Engineer: The target is a dinitrogenase iron-molybdenum cofactor biosynthesis domain-containing protein from Desulfosarcina, possibly just one domain of it.

Target sequence: MTKIAIPTFRKRVSPVFDTCKHMLVINCKNGSEVGRESIFLDNMTLNERCRIIENLGVTVIICGGISEAFGKILKCVKIELTNGIAGEVEDVLSAYLDGCLDTPKFYMPGFNPNGERK

Starting 64-residue minibinder: QGYKKEAIQWFKDLIEMAKEKAAGGTVSASEVEEFKRFVEKNLKDLEPAPAEELVNLIVKLLSQ

Backbone model:
Amino acid sequence: MTKIAIPTFRKRVSPVFDTCKHMLVINCKNGSEVGRESIFLDNMTLNERCRIIENLGVTVIICGGISEAFGKILKCVKIELTNGIAGEVEDVLSAYLDGCLDTPKFYMPGFNPNGERK
Amino acid sequence: QGYKKEAIQWFKDLIEMAKEKAAGGTVSASEVEEFKRFVEKNLKDLEPAPAEELVNLIVKLLSQ
């Protein structure tokens, strides 16, 4: 069982994780989505956001922009963080499940895959 | 090619997020306007600031 968290703004990956109001959590089994839920993050601190992610059992985060401070906080938990992603949530999720997410079409503006990729 | 459209949409989403924060009274109208000009300049050139600098600026603006 893999739980994937994607911060969202409307139907797209949120441009910034630190201050987004919504996060989608997708439950996957054997490479297929078996459920999803929406999490409301408004007015939560970075530490509170990290605690929710840990308590939900999230193991993968796919997000757009994320501050250096929040990235460091999230690296203290056992998750796979893929940042610098832009695009529609459904396209991004589908590409991730197919193993095809690492392509320039999903790079947010200013993302440098050579130096800052996890 | 298609990446220009996604980049433009990404910046549009940032502007909308900043507008929502300003309506909530957390970011001044002048700060939103300066951010909009910064974003518009980067869209015009399609050579945005390094992602780290842009993210830090956005977080600073949206967290006020």
């Amino acid at each position: 069982m893999t739980k994937i968290a994607i911060p969202t703004f409307r139907k797209r990956v949120s441009p910034v994780f630190d201050t987004c109001k919504h996060m989608l959590v997708i439950n996957c089994k054997n490479g297929s989505e078996v459920g999803r839920e929406s999490i409301f993050l408004d007015n939560m601190t970075l530490n509170e956001r990290c605690r929710i992610i840990e308590n939900l059992g999230v193991t993968v985060i796919i997000c757009g922009g994320i501050s250096e401070a929040f990235g460091k906080i999230l690296k203290c938990v056992k998750i796979e963080l893929t940042n610098g992603i832009a695009g529609e949530v459904e396209d991004v999720l589908s590409a991730y499940l197919d193993g095809c997410l690492d392509t320039p079409k999903f790079y947010m503006p200013g993302f440098n895959p050579n130096g800052e990729r996890k | 090619q298609g990446y220009k459209k996604e980049a433009i949409q990404w910046f549009k989403d940032l502007i909308e997020m900043a507008k929502e924060k300003a309506a909530g009274g957390t970011v001044s109208a002048s700060e939103v306007e300066e951010f909009k000009r910064f974003v518009e300049k980067n869209l015009k050139d399609l050579e945005p600031a390094p992602a780290e600098e842009l993210v830090n600026l956005i977080v600073k603006l949206l967290s006020q």

Where is the site?

Analyst: It lies in target loops, with nonpolar Phe9, Pro15, Met108 and Pro109 and positively charged Arg10, Arg12 and Lys21. The binder faces it mainly with helix 1. All structures and outcomes here are computed, with no experimental check.

Engineer: What does M17A+E20Y+V55W do?

Analyst: It is predicted to be harmful, leaving no reliable pose. Binder Met17 lies against target Phe9 and Pro15, which alanine may be too short to cover. The aromatic substitutions, replacing Glu20 beside target Phe9 and Val55 in helix 3, could also contribute.

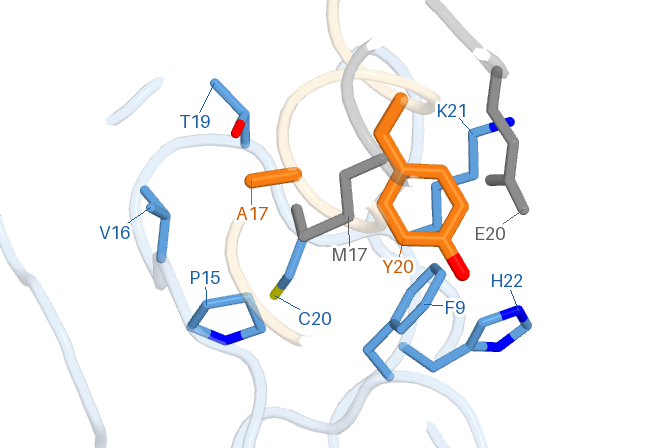
M17A and E20Y overlaid on the earlier pose near target Phe9 and Pro15, with old side chains gray, new ones orange and target residues blue. The close-ups each come from a single predicted structure, whose polar contacts are dashed; the description keeps to bonds found in a majority of the models.

Engineer: And W10M+K21E+V55S?

Analyst: This candidate is expected to reduce affinity, and its placement becomes uncertain. Binder Trp10 spans target Pro15, Ala86, Met108 and Pro109, while the other replaced residues have little contact. Flexible methionine probably cannot stand in for that broad ring.

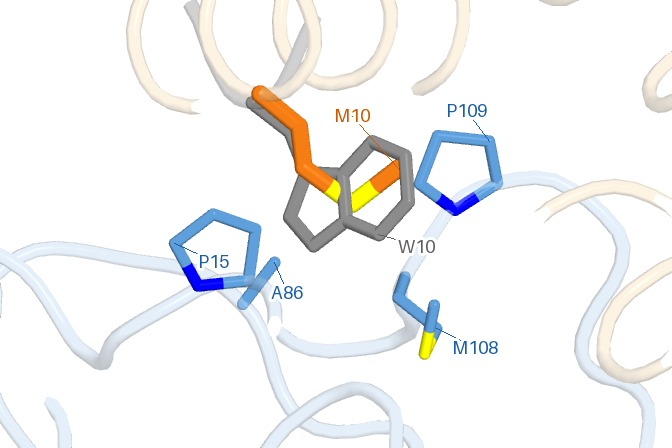
W10M with target Pro15, Ala86, Met108 and Pro109.

Engineer: What about F11M+D13E+E52D?

Analyst: It is predicted to be neutral, so the baseline stays. Binder Met11 keeps phenylalanine's contact with target Pro109, and Glu13 preserves the salt bridge to target Arg12. Binder Asp52 sits near the like-charged target Glu116, and new salt bridges elsewhere bring no net gain.

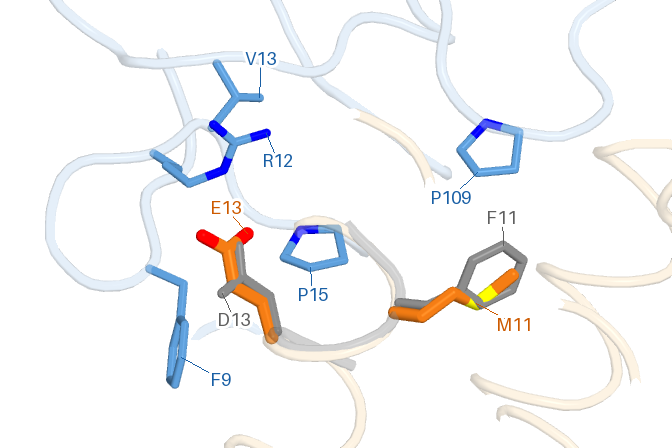
D13E and F11M with target Phe9, Arg12, Pro15 and Pro109.

Engineer: How does L14S+E16N+M17A fare?

Analyst: It is computed to be unfavorable, with no dependable pose. It shrinks binder Leu14 and Met17, both against target Pro15, and removes the charge pairing binder Glu16 with target Arg10. Any of these could matter.

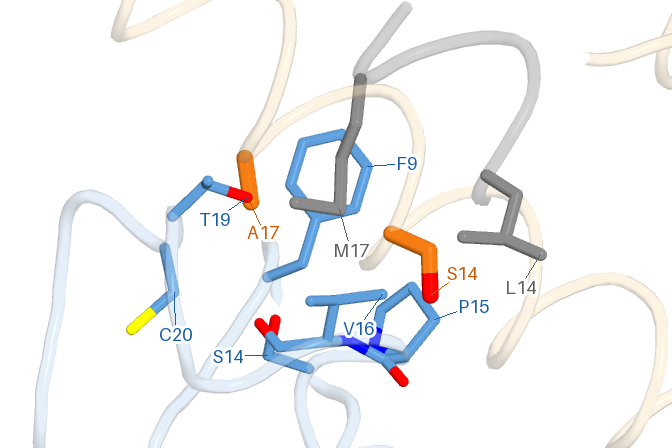
M17A and L14S overlaid on the earlier pose near target Phe9 and Pro15.

Engineer: And E16Y+E20M+V59I?

Analyst: The combination is predicted to destabilize the complex, and no clear pose emerges. Tyrosine cannot keep binder Glu16's salt bridge to target Arg10. That is a plausible cause, though the other substitutions are not separated from it.

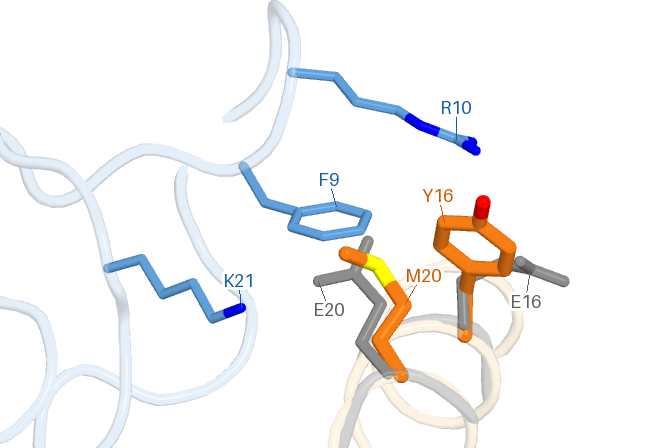
E16Y and E20M with target Phe9, Arg10 and Lys21.

Engineer: What happens with E20Q+E52M?

Analyst: It is predicted to be harmless but no improvement, and is not kept. The pose shifts, yet binder Gln20 still rests on target Phe9, suggesting that charge is dispensable there. Binder position 52 still has no lasting contact.

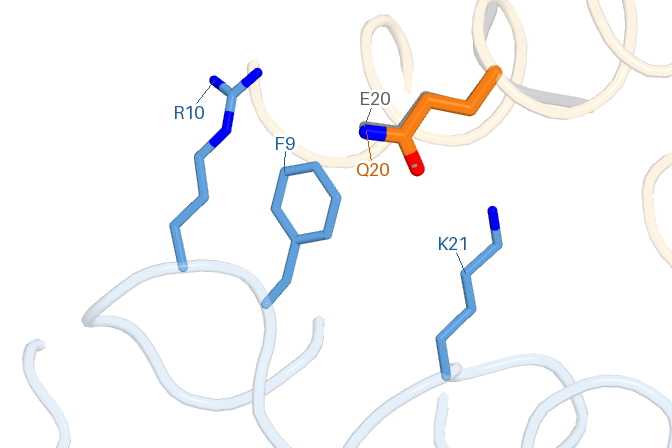
E20Q with target Phe9, Arg10 and Lys21.

Engineer: And E6K+Q9L+L14K?

Analyst: This is predicted to be deleterious, leaving the pose unresolved. Binder Lys14 would put a charge against nonpolar target Pro15. Leucine also replaces polar Gln9 beside target Arg12, and binder position 6 turns positive near target Lys105.

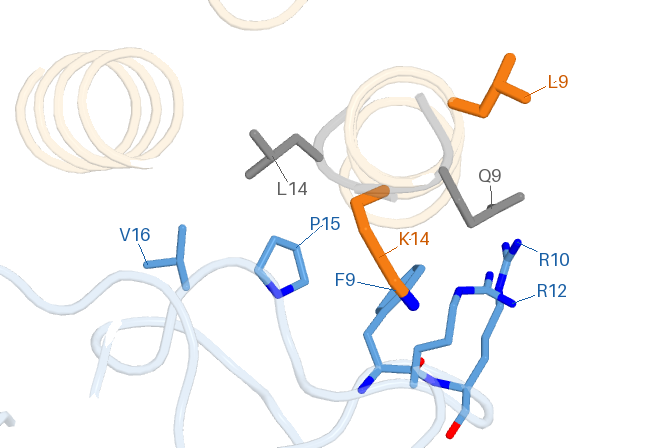
L14K and Q9L overlaid on the earlier pose near target Arg12 and Pro15.

Engineer: What about E16R+M17I+E20V?

Analyst: Together they are expected to reduce affinity, with no trustworthy pose. Binder Arg16 would face target Arg10, likely turning attraction into repulsion. The branched residues at binder positions 17 and 20, near target Phe9, cannot be judged separately.

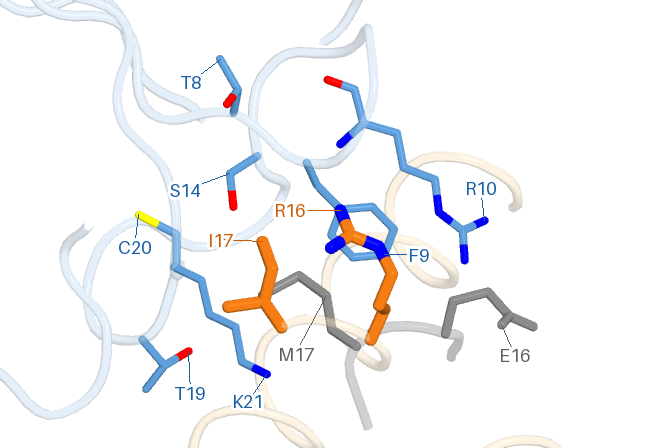
M17I and E16R overlaid on the earlier pose near target Phe9 and Arg10.

Engineer: What does G24E do?

Analyst: It is expected to enhance affinity and becomes the baseline. Binder Gly24 has no persistent contact, whereas glutamate reaches from helix 1 to form a salt bridge with target Lys21. Glutamate also suits a helix better, and binder Glu6 gains contact with target Ala86 and Gly87.

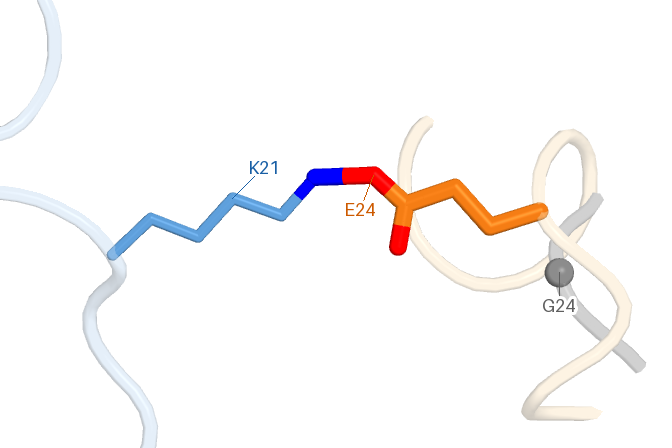
G24E with target Lys21.

Engineer: And A7Y+D13N+M17F?

Analyst: This candidate is predicted to be very harmful and has no reliable placement. Asparagine removes the charge linking binder Asp13 to target Arg12. The new rings may also crowd target Pro109, Phe9 and Pro15.

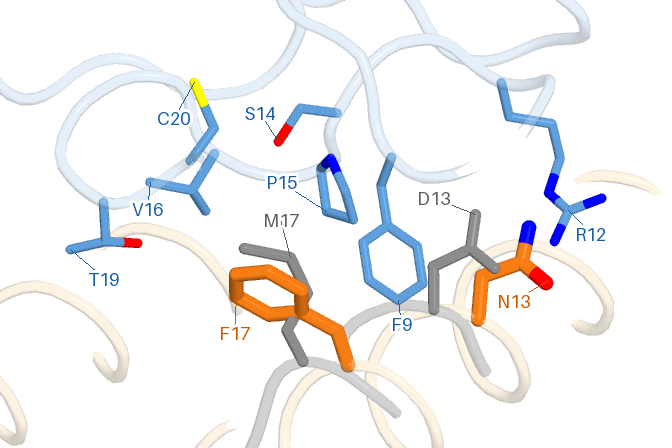
M17F and D13N overlaid on the earlier pose near target Phe9, Arg12 and Pro15.

Engineer: How about D13F+E24L+L62V?

Analyst: It is computed to be strongly unfavorable, without a settled pose. The acids pairing with target Arg12 and Lys21 both become hydrophobic, probably leaving those charges unpartnered. Binder Leu62, which touches target Thr19, is shortened too.

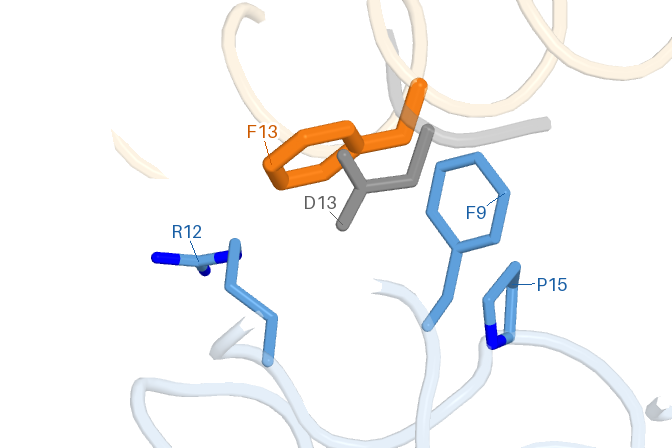
D13F with target Phe9, Arg12 and Pro15.

Engineer: And E16D+M17I+S63N?

Analyst: This set is predicted to stabilize the complex, and all three substitutions carry forward. Binder Asp16 retains the bridge to target Arg10, Ile17 still covers target Phe9 and Pro15, and Asn63, like serine, only grazes target Thr19. Binder Asp13 gains packing against target Arg12. Shorter, less flexible side chains may fit more snugly, and M17I alone probably does not explain the E16R+M17I+E20V result.

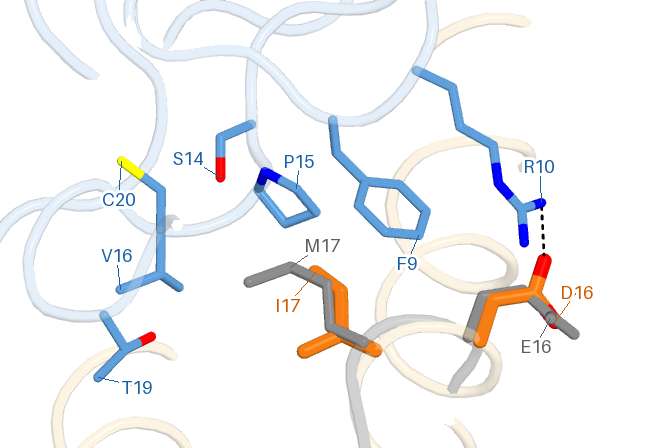
M17I and E16D with target Phe9, Arg10 and Pro15.

Engineer: What does L14N do?

Analyst: On its own, it is predicted to be severely deleterious, and the pose becomes uncertain. A polar amide replaces the binder leucine against target Pro15. As with serine and lysine here, the inference is that this spot needs a hydrophobic side chain.

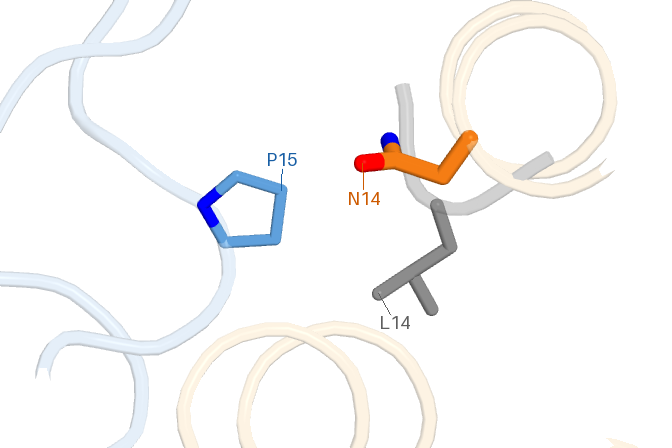
L14N overlaid on the earlier pose near target Pro15.

Engineer: And L14V+N56K+V59L?

Analyst: The trio is predicted to be beneficial and forms the new baseline. Binder Val14 keeps a nonpolar contact with target Pro15. In helix 3, Val59 touches target Asp18, while the longer leucine also reaches target Val16 and Ser67. That may explain the gain, since binder position 56 makes no stable contact either way.

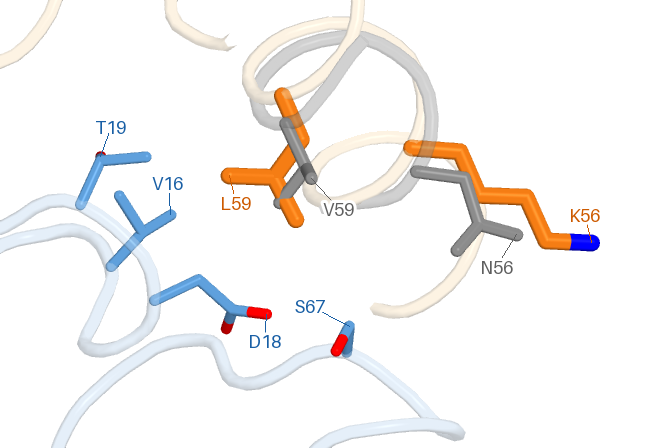
V59L and N56K with target Val16, Asp18 and Ser67.

Engineer: What about Y3R+W10I+P50K?

Analyst: It is expected to reduce affinity sharply. Binder Ile10 loses tryptophan's packing on target Pro15 and Met108 and its hydrogen bond to the Pro15 backbone. Binder Arg3 keeps target Pro104 but loses Tyr107, and loop residue Lys50 has no steady partner. The pose shifts, and binder Ala51 loses its backbone hydrogen bond to target Gly110.

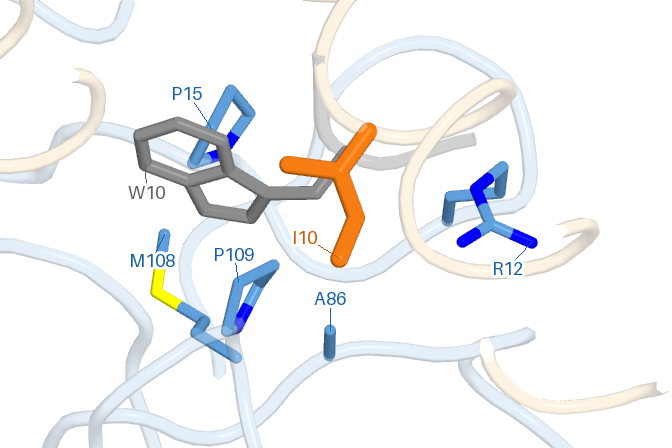
W10I with target Pro15, Ala86, Met108 and Pro109.

Engineer: And Q9F+D13Y+I17V?

Analyst: A large destabilization of the complex is predicted, with no convincing pose. Rings replace binder Gln9 and Asp13 beside target Arg12, probably costing the salt bridge. Valine at binder position 17 also offers less surface to target Phe9 and Pro15.

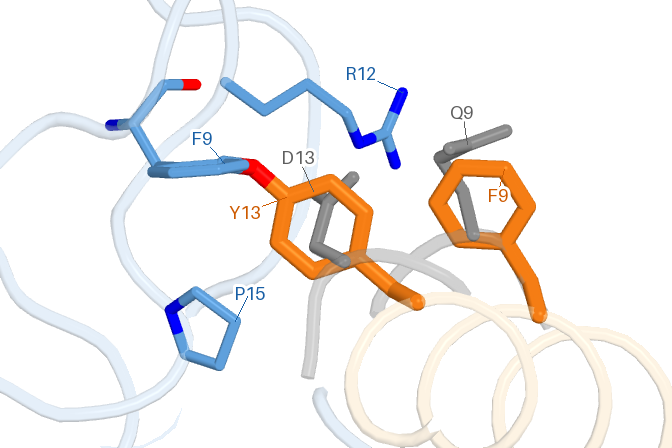
D13Y and Q9F with target Phe9, Arg12 and Pro15.

Engineer: How does Y3R+E52Y fare?

Analyst: The pair is predicted to be helpful and joins the baseline. Binder Tyr52 has no steady contact, but removes an acid near target Glu116. Relieved repulsion is a doubtful explanation, since E52M brings no gain in its earlier combination. Binder Arg3 only brushes target Pro104, and Trp10 loses its hydrogen bond, so the contacts do not explain this well.

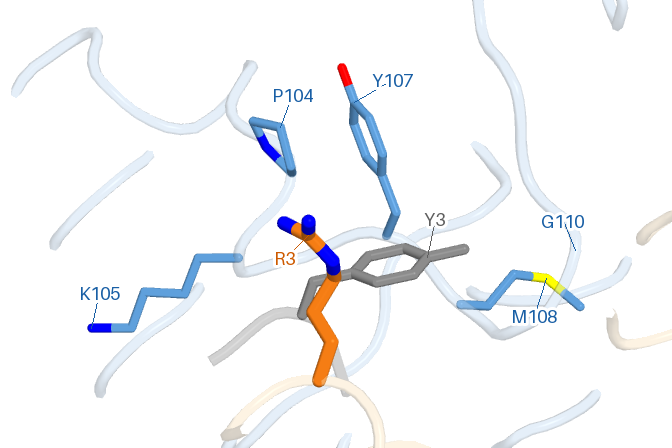
Y3R with target Pro104 and Tyr107.

Engineer: And W10I+A49D?

Analyst: This is computed to be highly unfavorable. Binder Ile10 keeps target Met108 but loses Pro15 and Pro109. Loop residue Asp49 packs against target Gly110, yet the pose shifts and binder Phe11 leaves target Pro109. Both W10I candidates point to the missing ring, although neither isolates it.

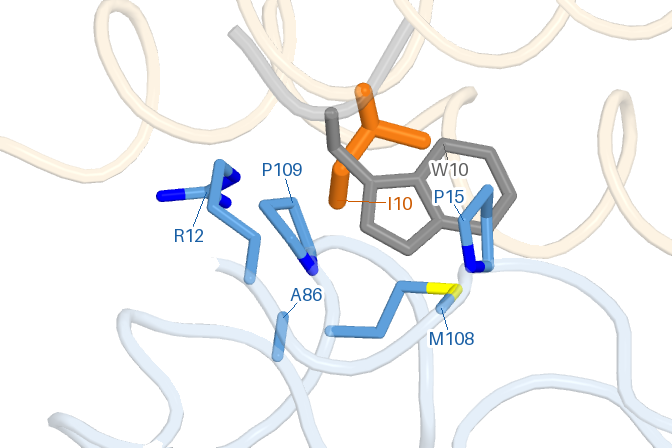
W10I with target Pro15, Met108 and Pro109.

Engineer: Which design is best overall?

Analyst: The one carrying Y3R+L14V+E16D+M17I+G24E+E52Y+N56K+V59L+S63N. Its predicted binding is far better than the start's, with a confidently modelled interface.

Final sequence: QGRKKEAIQWFKDVIDIAKEKAAEGTVSASEVEEFKRFVEKNLKDLEPAPAYELVKLILKLLNQ

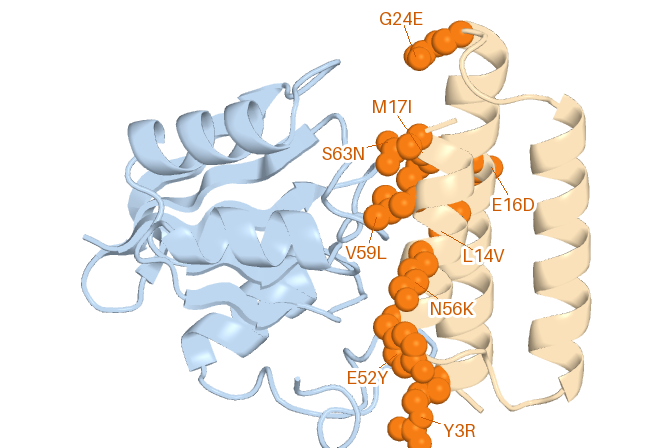
The final complex, with the target pale blue, the binder pale orange and side chains differing from the start as orange spheres.

Engineer: What does this target want from a binder?

Analyst: The predictions favor a nonpolar patch bordered by acids on binder helix 1. Tryptophan at 10 spans target Pro15, Met108 and Pro109, supported by phenylalanine or methionine at 11. Leucine or valine at 14 covers target Pro15, and methionine or isoleucine at 17 meets target Phe9 and Pro15. Acids at binder positions 13, 16 and 24 pair with target Arg12, Arg10 and Lys21, respectively.

In binder helix 3, Ala51 hydrogen bonds to the backbone of target Gly110, while Leu54, Val55, Ile58 and Leu59 add nonpolar packing around target Pro109, Ile66 and Val16.

The predictions argue against replacing the binder's tryptophan, making position 14 polar, putting very small or aromatic residues at 17, or removing the acids. Of these warnings, only the one at 14 rests on an isolated substitution.